# Mutating a minibinder against PTS sugar transporter subunit IIA

The target is PTS sugar transporter subunit IIA from a Hydrogenedentes bacterium.

Target sequence: MPVFGKEIPESQICIIRKKTTKYDVLNTLIDTMKQNPAITNHEAFKKAVFDREEITSTGIGSGIAIPHVRMDEVKEISIAIAIVPEGVDFDSIDNQPVHLVVLFATPKNKDKEYLQLVAKVMQSLRNEDLYQRLIKCQSPHQVALCLNT

Starting binder: GLSKKQKIARELSLLLRKMYDKFKDKLPEEDDKLVHQVMAFVIEMMAGDPNADEYAKEALKKLKELYEKYGNTPMGKYIAKAIGYVEEILAQ

Predicted structure:
């Protein structure tokens, strides 16, 4: 059973090793979903992710951020993951750098499913051993193996 | 800027985080799940989601369920304060 309750394609996982910014992390992460057939308008998706993040940061503390959108141009719930070993300033609620960014793309009519999924992800990441294993992964493949146990 | 409701939701998020970090080892799986469901609602309330009032009502139900179980424990004061924040949001 996948750790988050949903398998994440290796192609939608990235590791950003250089010093970086919130904008660059989000842009890189959004780009991993460029070929995802569930996202029918990539430019609208990109704009929506940045628009949502601008309202208030999705840096929820403990090194985790959960950027997300709910929109009709997303046809199936999809997840993308960025690992940032050096950390990135994400304007997090606890003022700490973020090392793990989980992007949720959700159809507009799937609010309940989204809320259940994000609660599951947050609950799973309370496991410090899992969190540390993820941020120390050397490749997207290792991240996928870690999450698809 | 954030609205008054959104600022209260931010304080609520910080309180729930502090409560969870302190008491998580004493929470059975079902109660741990309830706390994370409340946290998910609060994230959307902080954003000013169009459904924020509905999410606040759902969060209140779950917090009251937790209070029935934990009200007379050290965690109870955190839950009571969280309920107060949600009620303040709904009163706006």

All structures and binding outcomes here are computed predictions, not measurements.

## L14F+D49S+Y55S

In the starting binder, our initial reference, L14 rests against target I93. Binder D49 makes a salt bridge to target R70, while binder Y55 hydrogen-bonds to R70 and lies against target L115.

In this binder, L14F+D49S+Y55S sharply reduces predicted binding. The variant has no reliable docked position. Shortening two partners of R70 at once may be responsible, though no mutation is tested alone.

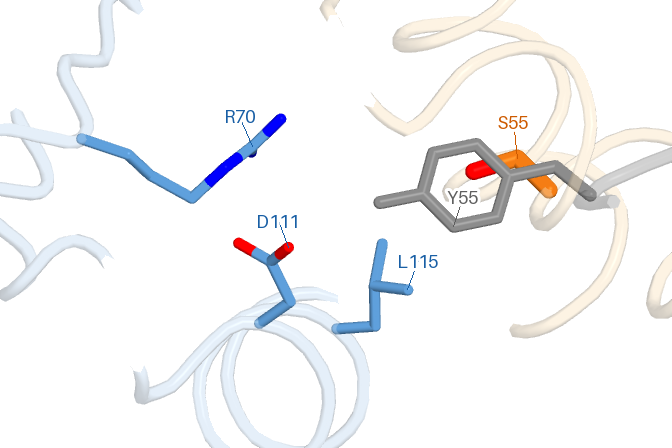
Y55S near target R70, D111 and L115, with the old side chain gray, the new one orange and target residues blue. In every panel, a dashed line is a polar contact in that particular model; a bond that most other predictions lack is treated as absent in the text.

## S13Y

S13, in the binder's first helix, only grazes target I93.

The S13Y variant's predicted grip is tighter than before. The tyrosine lies against target I60 and I93 and hydrogen-bonds to the I60 backbone. Its ring probably covers greasy loop residues that serine is too short to engage. This becomes the reference.

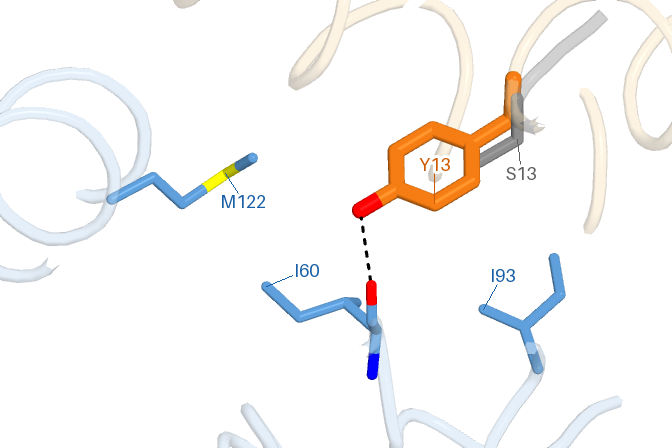
S13Y with target I60, I93 and M122.

## R17M

Binder R17, a turn further along, touches target G61, hydrogen-bonds to S62 and pairs with the charge of D94.

The modelled effect of R17M on binding is strongly detrimental. The binder shifts, M17 meets target R126, and binder Y13 loses I60 and I93. Arginine's polar links may help position this particular binder, so R17 stays.

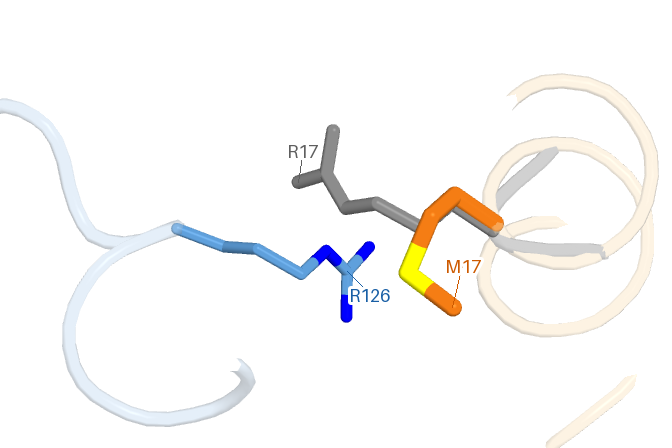
R17M and target R126, with the old binder overlaid on the new pose.

## I43V

In the binder's second helix, I43 sits against target I60, I66 and M122.

Should the binder carry I43V, its affinity is expected to hold roughly steady. Valine only skims target R52, I60 and I66, while binder E44 picks up a hydrogen bond to target Y114, which may compensate. The reference keeps I43.

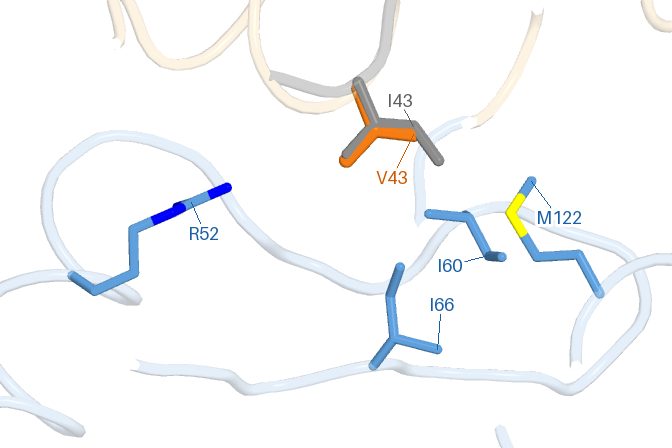
I43V among target R52, I60, I66 and M122.

## R17M+P28T+K33Y

Binder R17 engages target G61, S62 and D94. P28, in a binder loop, has no lasting target contact, and K33, in the second helix, brushes target Q123.

Together, these mutations make the binder bind better in the prediction. Y33 lies across target A119, K120 and Q123 and hydrogen-bonds to the Q116 backbone. M17 retains only G61, T28 stays off the interface, and binder Y13 gains a hydrogen bond to target R126.

Since R17M hurts on its own, its cost evidently depends on context. Y33 may supply a compensating anchor, but this variant cannot apportion credit. All three mutations enter the reference.

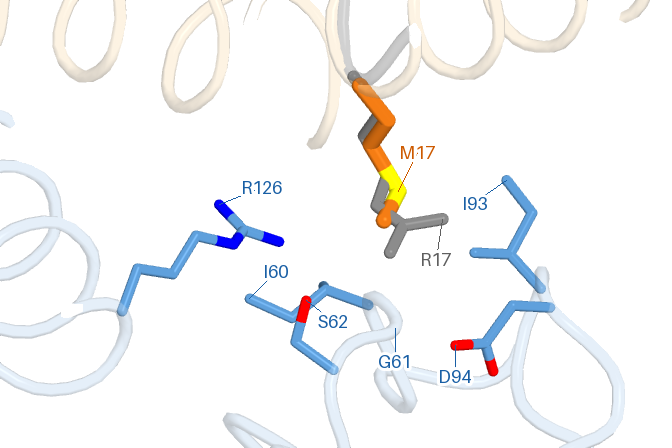
R17M with target I60, G61, S62, I93, D94 and R126.

## Y20Q+A40E+D49Y

Binder Y20 leans on target R126, A40 lightly touches target L115, V118, A119 and M122, and D49 pairs with target R70.

For the binder carrying Y20Q+A40E+D49Y, predicted association is disfavored relative to the reference. Q20 hardly reaches R126, E40 presses against V118 and A119, and Y49 trades the salt bridge for a hydrogen bond to target R52. A charge against nonpolar surface could be costly, as could either lost contact.

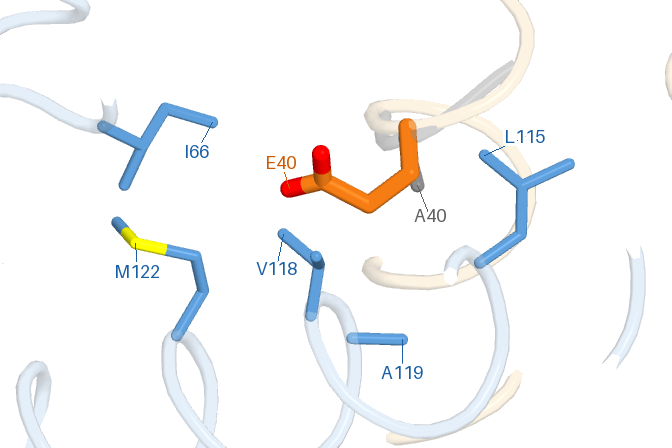
A40E facing target I66, L115, V118, A119 and M122.

## L14M

Binder L14 contacts target I93 from the first helix.

In this binder, L14M does not appreciably alter predicted binding. Methionine keeps that contact, suggesting that either medium-sized hydrophobic side chain serves. L14 stays.

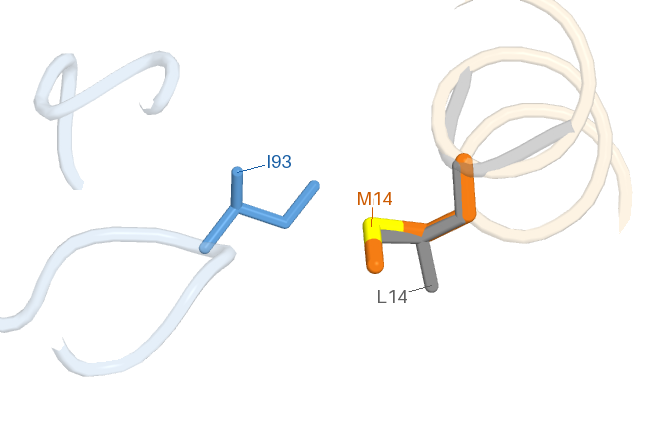
L14M beside target I93.

## E44G

Binder E44, in the second helix, hydrogen-bonds to target H68 and forms a salt bridge with R70, both on a strand.

The E44G variant's modelled grip is about as tight as before. Glycine gives up both links, while binder Y55 gains a hydrogen bond to target D111. The glutamate seems dispensable, perhaps because binder D49 and Y55 also engage R70. The reference is unchanged.

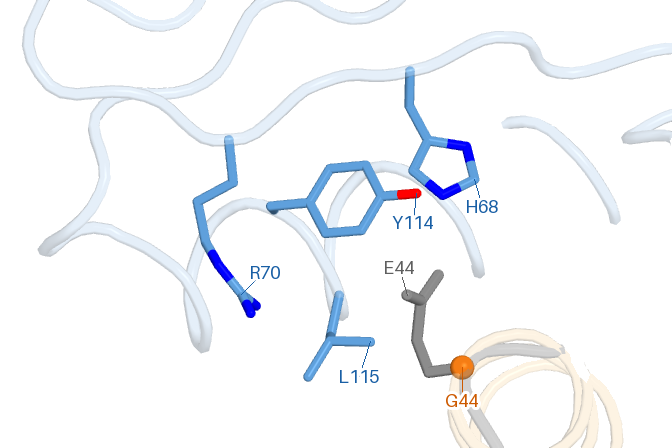
E44G near target H68, R70, Y114 and L115.

## Y33T

Binder Y33 covers target A119, K120 and Q123 and bonds to the Q116 backbone.

The predicted effect of Y33T on binding is detrimental. Threonine hydrogen-bonds to Q123 but loses the broad contact, and binder Q37 loses target A119. This single mutation supports the idea that tyrosine's ring and reach matter here, so Y33 stays.

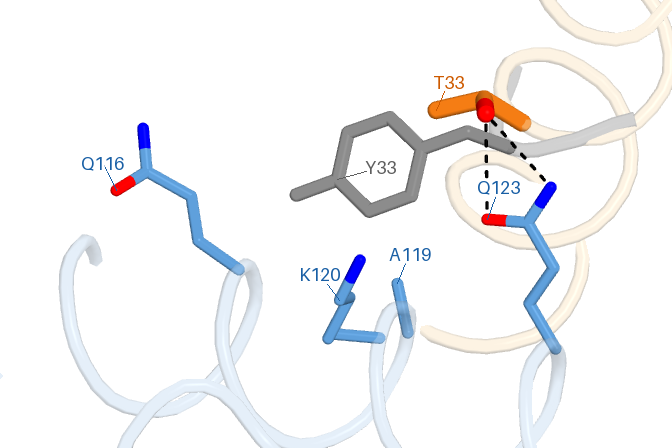
Y33T opposite target Q116, A119, K120 and Q123.

## E44L

The reference's E44 makes polar links to target H68 and R70.

Should the binder carry E44L, its predicted affinity falls steeply. Leucine settles against target Y114, the binder moves, and its Y13 leaves target I60 and I93. Because glycine is tolerated, the missing charge is an unlikely explanation. More plausibly, a bulky hydrophobic group fits this polar spot poorly and encourages a different docking.

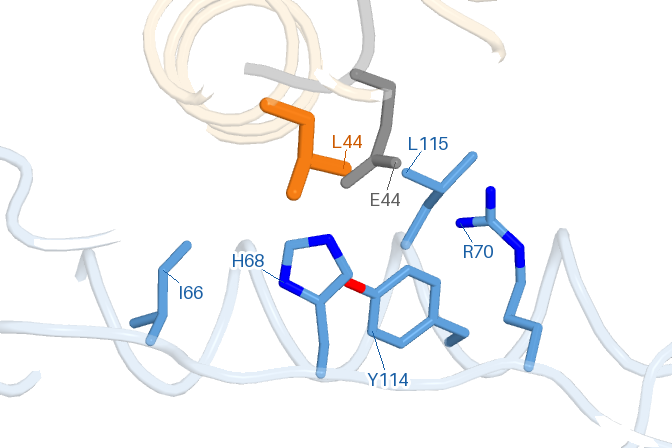
E44L with target I66, H68, R70, Y114 and L115.

## H36Y+A40V+M46K

Along the binder's second helix, H36 lies against target A119, M122, Q123 and R126. Binder A40 skims the same target helix, and M46 rests on target I93.

This combination makes the binder bind worse in the model. Y36 keeps histidine's partners, V40 contacts target L115, V118 and A119, and K46 only grazes target T56, S57 and I93. Binder Y13 also loses its bond to R126. Charge at position 46 or crowding at 36 and 40 might explain the decline.

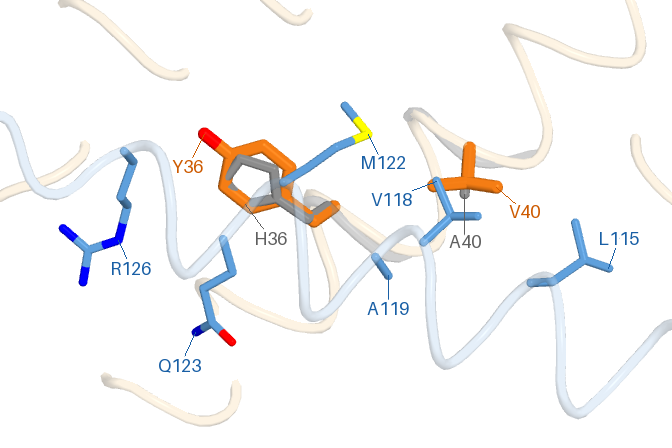
H36Y and A40V along target L115, V118, A119, M122, Q123 and R126.

## Y33R+I43L+A47L

Binder Y33 spans target Q116, A119, K120 and Q123. Binder I43 contacts target I60 and M122, and A47 lightly touches target R52, I55 and T56.

With Y33R+I43L+A47L, computed association is strongly disfavored relative to the reference. R33 finds no stable partner. L43 adds target I66, and L47 reaches target R52, T58 and I66, but binder Y13 loses I60 and R126. Disrupting both tyrosine anchors probably outweighs the new contacts.

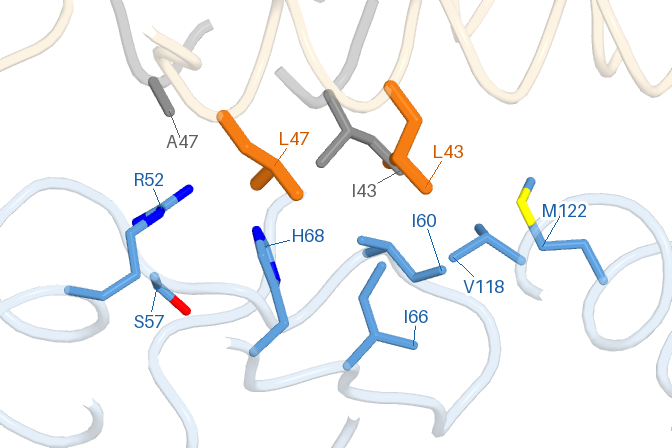
I43L and A47L among target R52, S57, I60, I66, H68, V118 and M122.

## M39H

Binder M39, in the second helix, is just within reach of target M122 and R126.

In this binder, M39H leaves predicted binding essentially unchanged. Histidine gains a hydrogen bond to R126, but the bond may only repay the cost of displacing water. M39 stays.

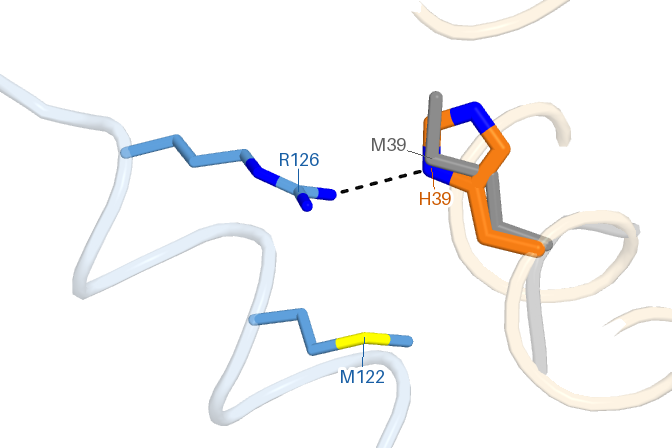
M39H beside target M122 and R126.

## L14F+M17Q+Y33H

Binder L14 touches target I93, M17 touches target G61, and Y33 links the target's Q116 backbone with A119, K120 and Q123.

This variant's predicted grip is looser than the reference's. F14 keeps I93, and Q17 hydrogen-bonds to the target's I60 backbone. H33 retains the side-chain packing but bonds to Q123 instead of Q116, and binder Y13 loses its bond to R126. Histidine's shorter reach could contribute, consistent with Y33T, although it is not isolated here.

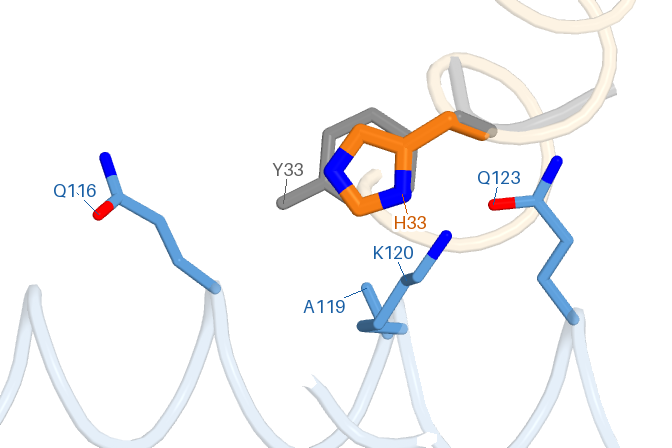
Y33H against target Q116, A119, K120 and Q123.

## A40M+E44I+Y55K

Binder A40 skims target L115, V118, A119 and M122. Binder E44 engages target H68 and R70, and Y55, in the third helix, contacts R70 and L115.

The modelled effect of A40M+E44I+Y55K on binding is severely detrimental. The binder docks differently, with M40 on target I66 and V118, I44 on I60, and K55 faintly touching I93. Hydrophobic bulk at 44 echoes E44L, but enlarging A40 or losing Y55 may also matter.

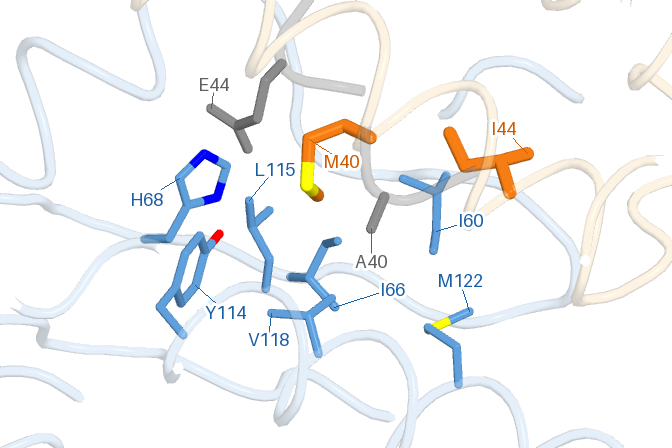
A40M and E44I with target I60, I66, H68, Y114, L115, V118 and M122.

## What this target wants

The best design carries S13Y+R17M+P28T+K33Y. It is predicted to bind far better than the starting binder, with a confidently modelled interface.

Final binder: GLSKKQKIARELYLLLMKMYDKFKDKLTEEDDYLVHQVMAFVIEMMAGDPNADEYAKEALKKLKELYEKYGNTPMGKYIAKAIGYVEEILAQ

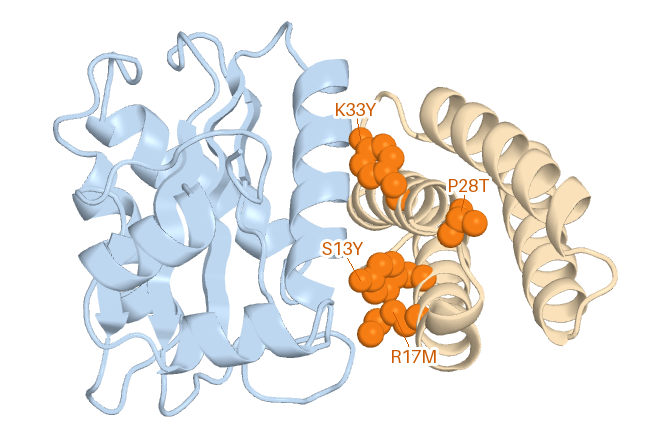
The final complex, with the target pale blue, the binder pale orange and side chains changed from the start as orange spheres.

The predictions favor tyrosines at binder positions 13 and 33, each combining ring packing with a hydrogen bond to target backbone. Y13 serves the loops bearing I60 and I93, while Y33 serves the helix around A119 and Q123.

They also favor medium-sized hydrophobic residues at binder 14 and 43, where methionine and valine, respectively, are acceptable. Evidence from combined mutations supports keeping binder A40 small, Y20 and H36 against the target helix, M46 on target I93, and D49 and Y55 beside target R70.

The predictions argue against hydrophobic bulk at binder 44, although glycine is tolerated, against replacing Y33, and against R17M without its accompanying mutations. A new contact appears to be worth little if it pulls either tyrosine anchor off the target.